# Tuning a nanobody against a Collinsella DNA methyltransferase

The target, a DNA methyltransferase from Collinsella (possibly one domain of it): MGKVLDEDLVYEILSVVAEIPAGCVASYGQIARLIGREKNSRLVGAVLSEADRYGDYPCHRVVNHAGRLAPNFPDQRALLTEEGVAFRDNGCVDMKKHQWNE

The starting nanobody, numbered sequentially along its chain: QVQLQESGGGLVQAGGSLRLSCTTSGLTISIAIVSWFRQAPGEEREFVGAIIVRRDRTDYADSVKGRFTISRDNAKNTFYLQMNSLKTEDTAVYYCAASERSSSYSYSSKVYWGQGTQVTVSS

This is the structural model for those sequences.
């Protein structure tokens, strides 16, 4: 876990990310739960930061539990907006409308 | 190599206006998404607005909607942030960032950042 990510775990996480439909978002914690690692939502963030090394994944569809966008992902909002995702006044995704039902 | 350079920052009184420029080189403009961010000392970087060139579409943070406008000049490879009715809370370093997205099916892109330009709004 520390220095080197387990590639089986990486692809397990990225497989879940690939399933998020356009127009929906998932939280880091939601993805962690779906892979049976409920207490390791930071692991999901670490995997997503390196996802380009493993392929082309819709990482823009992953937000925190409150719908807050990733700070180092400047076009995330534009990509979500193209998919019809609505934002609240504070800049977070409207999770009531857009959170993936899994 | 893609490069972005912001300019046009400075000191302005509250209620005033300022236009920032983001001059690009090496960027394929037709497929670009260009975003403006700002960061005050001790604060997290905040989204200001963006233009999706292939859709000719702009989006703004609620805090600046109606006061700020993004435009572009293709002949000069430059994007603008026109800031009107400036408030002291608009004081920040403003950054432009760009990515190239040829289609909605491509999720991976390189992101390029400018160096930032200081805007100071005095009361």
């Amino acid at each position: 876990m520390g220095k080197v990510l387990d590639e089986d775990l990486v692809y397990e996480i990225l497989s879940v990310v690939a399933e998020i439909p356009a127009g929906c978002v998932a939280s880091y914690g939601q993805i962690a739960r779906l892979i049976g690692r409920e207490k390791n939502s930071r692991l999901v963030g670490a995997v997503l930061s390196e996802a380009d090394r493993y392929g082309d994944y819709p990482c823009h569809r992953v937000v925190n539990h409150a719908g807050r966008l990733a700070p180092n992902f400047p076009d995330q909002r534009a990509l979500l907006t193209e998919e019809g995702v609505a934002f609240r006044d504070n800049g977070c995704v409207d999770m009531k409308k857009h959170q993936w039902n899994e | 190599q893609v490069q972005l350079q912001e300019s046009g920052g400075g000191l302005v009184q509250a209620g005033g206006s300022l236009r920032l420029s983001c001059t690009t080189s090496g960027l394929t403009i037709s497929i670009a998404i260009v975003s403006w961010f700002r960061q005050a000392p001790g604060e997290e970087r905040e989204f200001v607005g963006a233009i999706i060139v292939r859709r000719d579409r702009t989006d703004y943070a609620d805090s600046v909607k109606g006061r700020f406008t993004i435009s572009r000049d293709n002949a000069k490879n430059t994007f603008y942030l026109q800031m009107n009715s400036l408030k002291t809370e608009d004081t920040a370093v403003y950054y432009c960032a760009a990515s190239e997205r040829s289609s909605s099916y491509s999720y991976s892109s390189k992101v390029y950042w400018g160096q930032g330009t200081q805007v100071t709004v005095s009361s």

All structures and binding effects here are computed predictions, not laboratory measurements.

## 1. A97D

Q: Is A97D, in the nanobody's CDR3, predicted to weaken or strengthen binding?

A: Weaken, sharply. Ala97 rests against the target's Pro74, and with aspartate the complex cannot be modelled reliably. A charge probably sits badly against that nonpolar ring. The starting design remains the incumbent, our best so far.

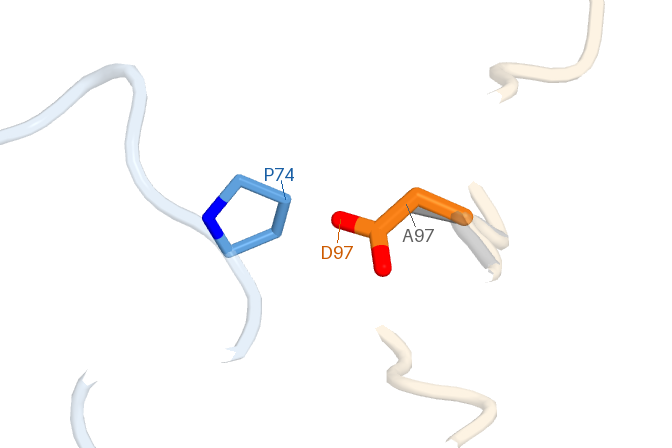
A97D overlaid on the earlier pose near Pro74, with the old side chain gray, the new one orange and the target blue. In every panel, a dashed line is a polar contact in that particular model; the text counts only contacts that most of the models share.

## 2. R101L and Y107W

Q: Do R101L and Y107W, both in CDR3, favour or disfavour predicted binding?

A: They strongly disfavour it. Arg101 forms a salt bridge with the target's Asp75, while Tyr107 lies along target residues Asp56 to Pro58 and hydrogen-bonds to Arg61. The variant gives up both a charge and a hydroxyl, and no dependable pose emerges. Either substitution could be responsible.

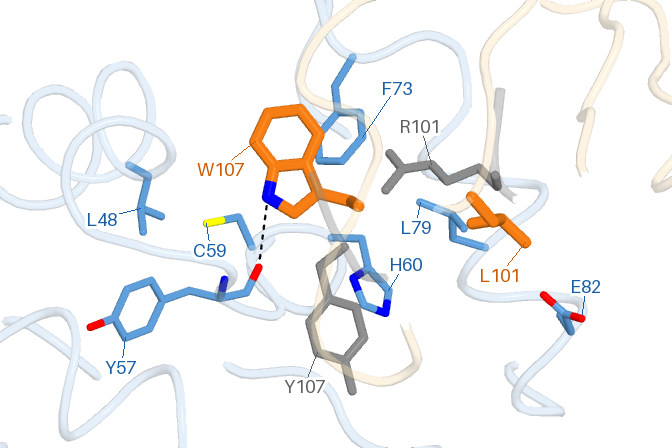
Y107W and R101L, with target residues including Tyr57, His60 and Leu79.

## 3. S108R

Q: Can I order S108R, in CDR3, without expecting to lose binding?

A: No, binding likely drops. Ser108 touches the target's Asp52 and hydrogen-bonds to Asp56. Arginine might seem a natural partner for those acids, but it only grazes the target's Leu48 and Ser49. Its length seems to suit this spot poorly.

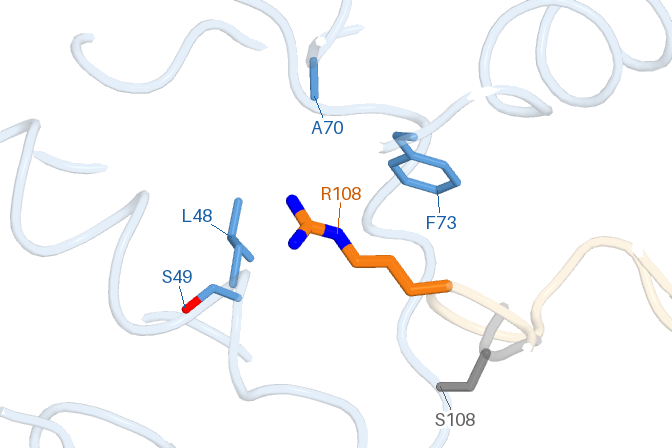
S108R near the target's Leu48 and Ser49, with the old binder overlaid on the new pose.

## 4. I33M

Q: How does I33M, in CDR1, rate in prediction: helps, hurts or neutral?

A: It hurts badly. Ile33 nestles against the target's Asp75 and Ala78. Methionine is also hydrophobic, but longer and more flexible, and its binding mode is uncertain. Being greasy is apparently not enough.

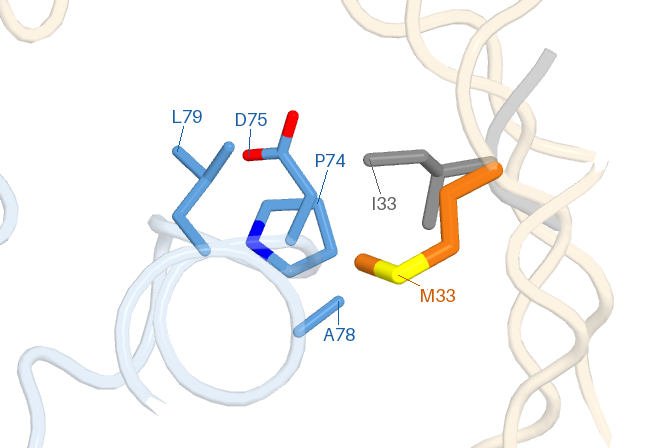
I33M overlaid on the earlier pose, beside the target's Asp75, Ala78 and Leu79.

## 5. I33T

Q: Should we expect I33T to weaken or strengthen binding?

A: Weaken, by a lot. Threonine keeps isoleucine's branching but is smaller and polar, and again there is no trustworthy pose. Together with methionine, it suggests that the spot by the target's Ala78 needs both the right shape and nonpolar bulk.

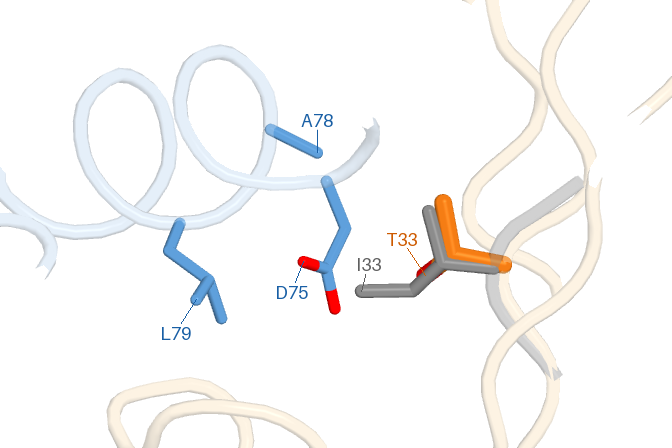
I33T overlaid on the earlier pose, by the target's Asp75, Ala78 and Leu79.

## 6. S99E

Q: Is S99E, in CDR3, modelled to favour or disfavour binding?

A: It heavily disfavours binding. Ser99 hydrogen-bonds to the target's Asp75. Glutamate would replace that donor with a bigger, negative group facing another acid, a plausible reason why the variant finds no convincing placement.

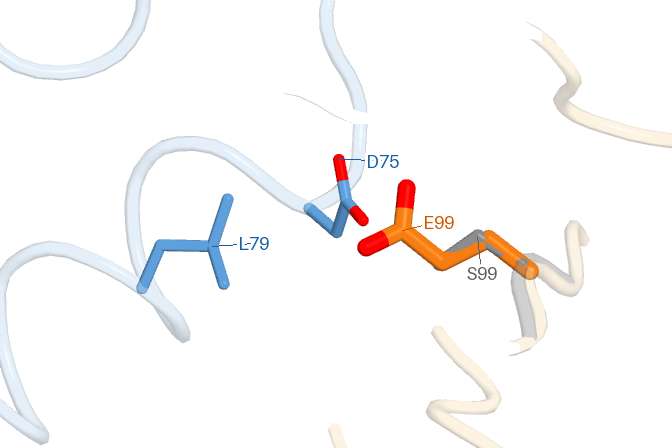
S99E overlaid on the earlier pose, near the target's Asp75 and Leu79.

## 7. R55K and V111Y

Q: Can I order R55K (CDR2) with V111Y (CDR3) and expect to keep binding?

A: Yes, predicted binding improves greatly. Val111 touches the target's Pro74; tyrosine keeps that contact, reaches Phe73 and hydrogen-bonds to Asp75. Lys55, meanwhile, gives up arginine's salt bridge and merely brushes the target's Glu82. Tyrosine has the more appealing contacts, but this pairing cannot apportion the credit. Both substitutions enter the new incumbent.

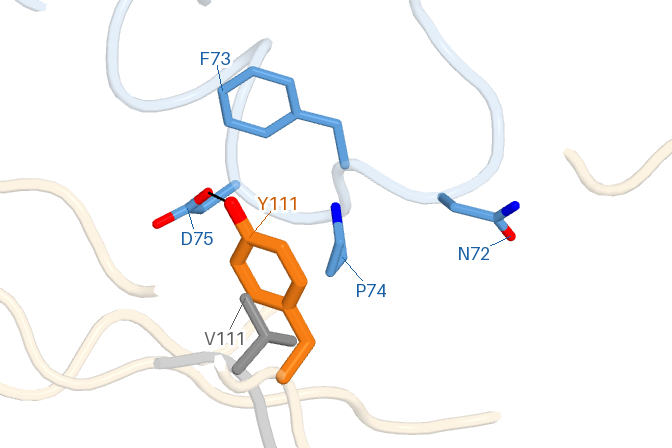
V111Y beside the target's Phe73, Pro74 and Asp75.

## 8. Y105F and Y111G

Q: What is the computed rating for Y105F with Y111G, both in CDR3?

A: They hurt. Phe105 lacks the hydroxyl that bonded to the target's Arg61, and Gly111 gives up the target's Phe73 and Asp75, hardly reaching Pro74. Lys55 gains a salt bridge to the target's Glu82, apparently too little to compensate.

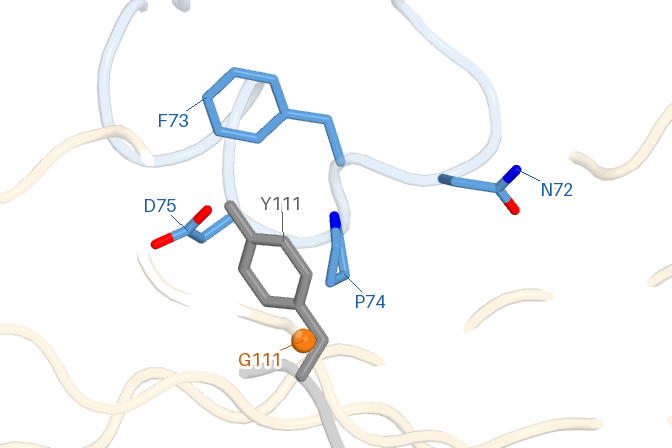
Y111G by the target's Phe73, Pro74 and Asp75.

## 9. S35L and I52L

Q: Are S35L (CDR1) and I52L (CDR2) predicted to weaken or strengthen binding?

A: Weaken, severely. Ser35 hydrogen-bonds to the backbone of the target's Pro74, which a leucine side chain cannot do. Ile52 leans on the target's Ala78 and Glu82, where leucine would branch differently. With no reliable pose, the two effects cannot be separated.

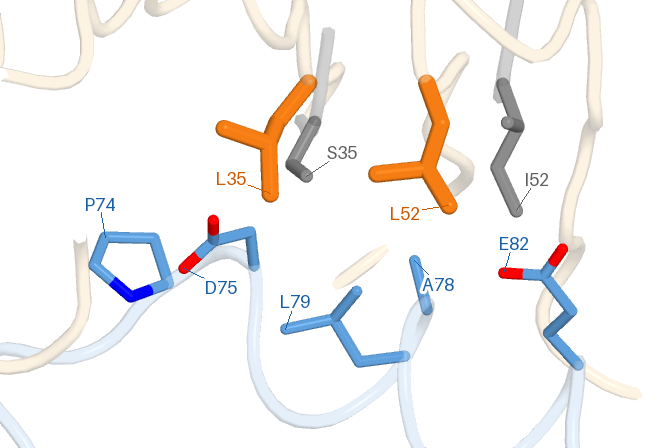
I52L and S35L, with the target's Pro74, Ala78 and Glu82.

## 10. Y111S

Q: Does Y111S favour or disfavour modelled binding?

A: Neither; it is about level. Serine keeps contact with the target's Pro74 but loses Phe73 and Asp75. The salt bridge to the target's Glu82 passes from Arg54 to Lys55. The contacts do not explain the steady result, which cautions against crediting tyrosine alone for variant 7. The incumbent keeps Tyr111.

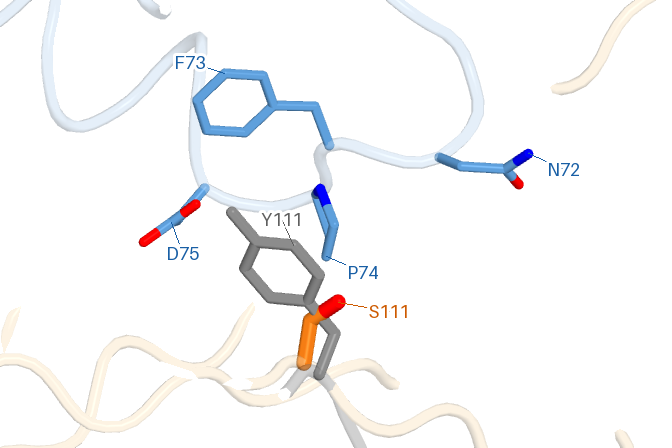
Y111S next to the target's Phe73, Pro74 and Asp75.

## 11. I33Y and S104Y

Q: Can I order I33Y with CDR3's S104Y without expecting a loss?

A: No, binding likely drops steeply. Tyr33 extends to the target's Leu79 and hydrogen-bonds to Glu82, while Tyr104 meets the target's Asp56 and Pro58, where serine was peripheral. But the nanobody shifts, taking Ala97 off the target's Pro74 and loosening Arg101's fit. The added bulk may win new contacts at the expense of better ones.

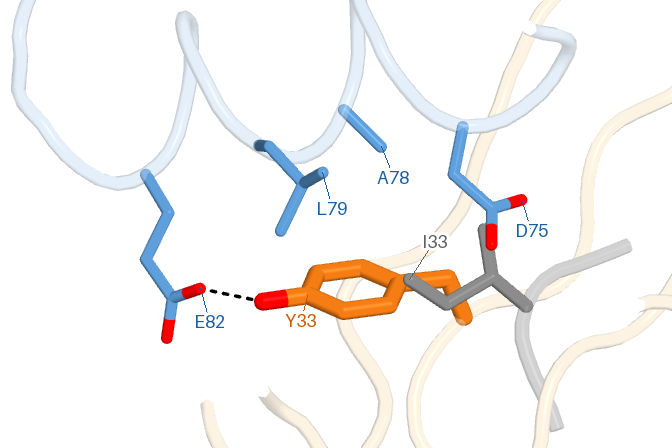
I33Y among the target's Asp75, Ala78, Leu79 and Glu82.

## 12. Y111L

Q: How is Y111L predicted to rate: helps, hurts or neutral?

A: It hurts greatly, and the complex cannot be placed with confidence. Leucine cannot make tyrosine's hydrogen bond to the target's Asp75, but neither can the tolerated serine reach it. Leucine's forked shape may instead fit poorly beside the target's Pro74.

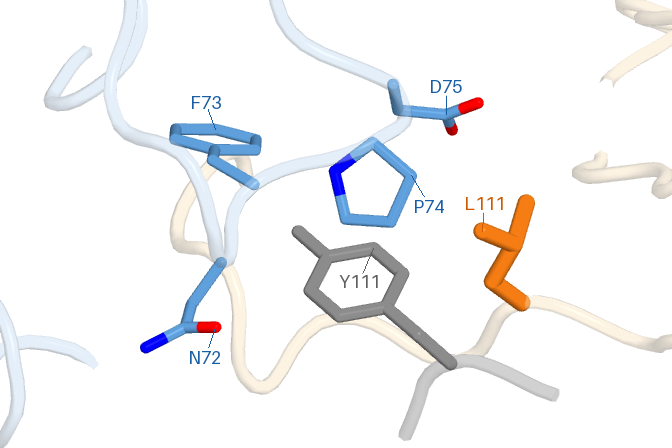
Y111L near the target's Phe73, Pro74 and Asp75.

## 13. S104E

Q: Does S104E weaken or strengthen computed binding?

A: Neither; it holds about steady. Serine and glutamate both just skim the target's His60, Leu79 and Glu82. This position probably lies far enough out to tolerate a charge. The incumbent is unchanged.

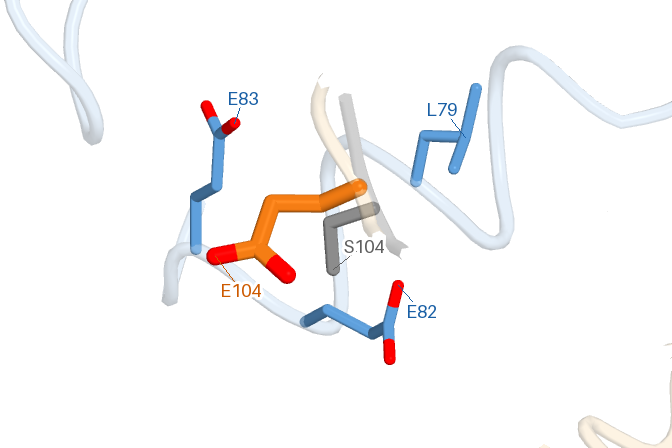
S104E with the target's Leu79, Glu82 and Glu83.

## 14. Y105L

Q: Is Y105L expected to favour or disfavour binding?

A: It favours binding. Tyrosine's hydrogen bond to the target's Arg61 gives way to a hydrophobic contact between leucine and the target's Pro58. Elsewhere, Ile33, Lys55 and Tyr107 settle against the target's Leu79, Glu82 and Asp52, respectively. A compact nonpolar side chain seems to seat the loop better. Leu105 joins the incumbent.

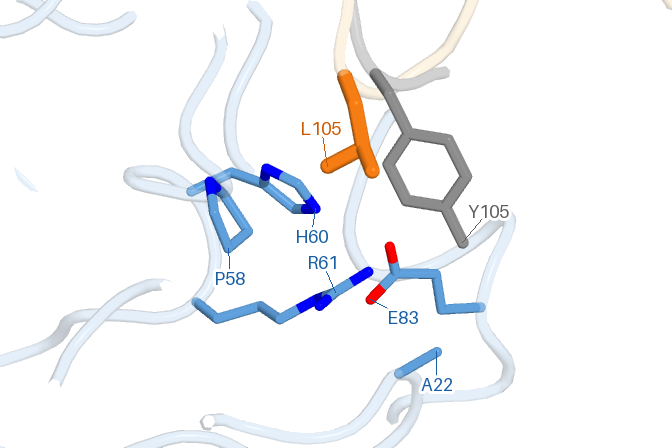
Y105L amid the target's Pro58, His60 and Arg61.

## 15. I33Y and R57Q

Q: Can I order I33Y with CDR2's R57Q and expect binding to hold?

A: No, binding likely falls. Position 57 scarcely meets the target with either side chain. Tyr33 again hydrogen-bonds to the target's Glu82, but the pose moves and Arg101 loses its salt bridge to the target's Asp75. That casts suspicion on tyrosine without isolating it.

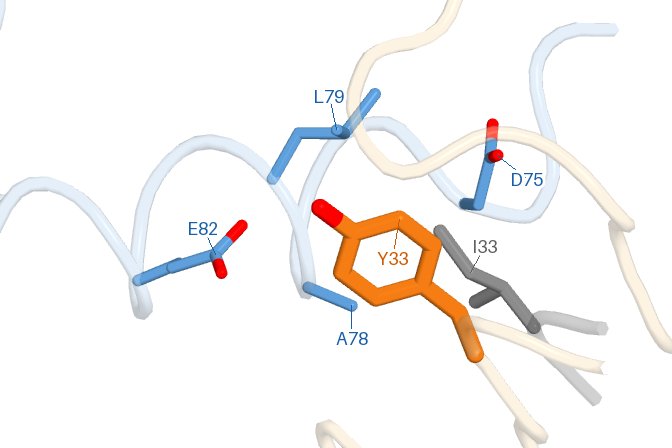
I33Y beside the target's Asp75, Ala78, Leu79 and Glu82.

## 16. I33Y and L105N

Q: In prediction, do I33Y and L105N help, hurt or stay neutral?

A: They hurt. Tyr33 bonds to the target's Glu82 once more. Asn105 leaves the target's Pro58, touching His60 and bonding through its backbone to Asp56. The new polar links apparently do not repay the lost packing, which includes Ile52's contact with the target's Ala78.

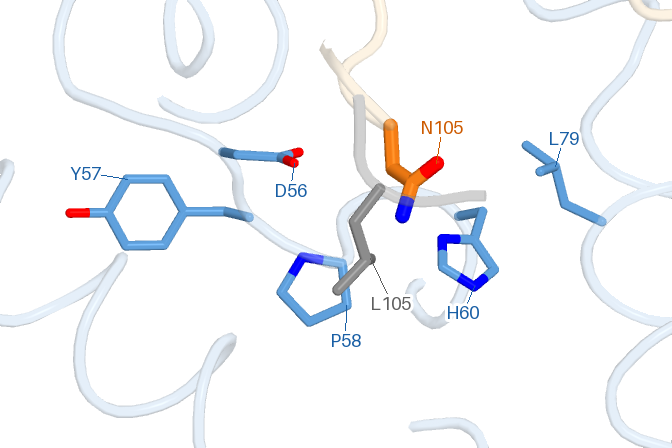
L105N near the target's Asp56, Pro58 and His60, with the old binder overlaid on the new pose.

## 17. S35I and L105G

Q: Are S35I and L105G modelled to weaken or strengthen binding?

A: Weaken, drastically. Ile35 presses against the target's Pro74 and Asp75 but forfeits serine's hydrogen bond, and Ala97 loses touch with that proline. Gly105 has no side chain to cover the target's Pro58. Crowding at one site and a gap at the other could both contribute.

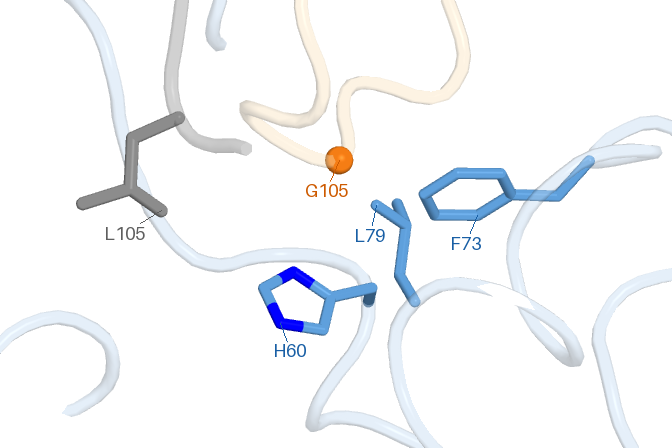
L105G near the target's His60, Phe73 and Leu79, with the old binder overlaid on the new pose.

## 18. Y111S

Q: With Leu105 now in place, does Y111S favour or disfavour predicted binding?

A: It disfavours binding. As in variant 10, serine keeps the target's Pro74 and loses Phe73 and Asp75, but now there is a cost. Tyrosine's value seems to depend on the rest of the loop, though the contacts do not show why.

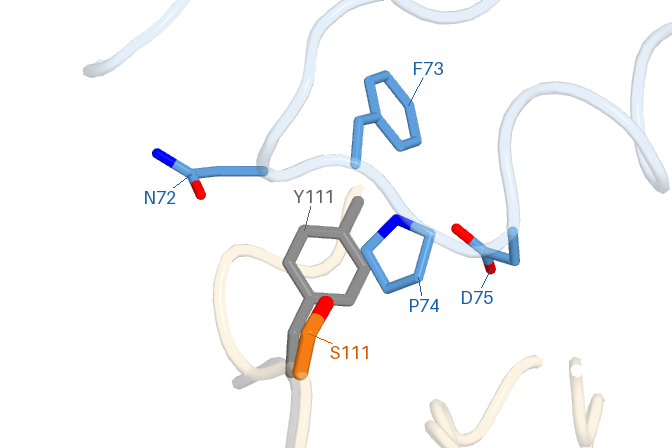
Y111S alongside the target's Phe73, Pro74 and Asp75.

## What this target wants from a binder

The best design is variant 14, carrying R55K, Y105L and V111Y. It is predicted to bind far better than the start, with a confidently modelled interface.

Its sequence: QVQLQESGGGLVQAGGSLRLSCTTSGLTISIAIVSWFRQAPGEEREFVGAIIVRKDRTDYADSVKGRFTISRDNAKNTFYLQMNSLKTEDTAVYYCAASERSSSLSYSSKYYWGQGTQVTVSS

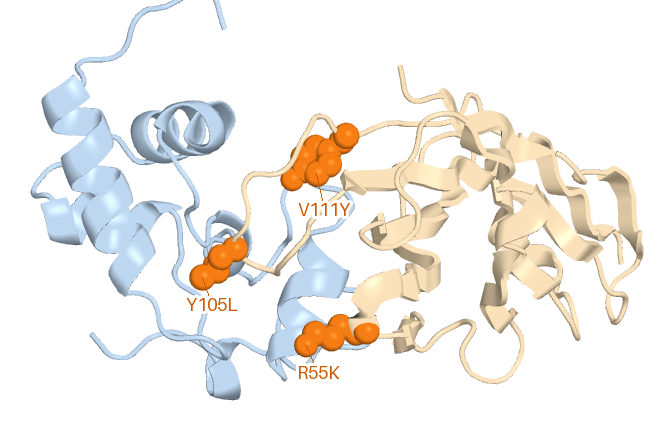
The final complex, with the target pale blue, the nanobody pale orange and the substituted side chains as orange spheres.

The predictions favour a close fit around the target's Pro74: small Ala97, Ser35 bonding to its backbone, and aromatic Phe37, Tyr111 and Trp113. The neighbouring Asp75 takes hydrogen bonds from the binder's Ser99 and Tyr111 and a salt bridge from Arg101.

Along the target's helix, they favour keeping the binder's Ile33 against Leu79 and Ile52 against Ala78, with Asp59 pairing with Arg77 and Arg54 with Glu82. Further along CDR3, they favour nonpolar Leu105 on the target's Pro58, and retaining Tyr107 and small Ser108.

They disfavour acids at binder positions 97 and 99, methionine or threonine at 33, arginine at 108 and leucine at 111. Tyrosine at 33 and bulky hydrophobes at 35 also look risky, though they appear only alongside other substitutions. Extra contacts tend not to pay when they come with a looser hold on the target's Pro74 and Asp75.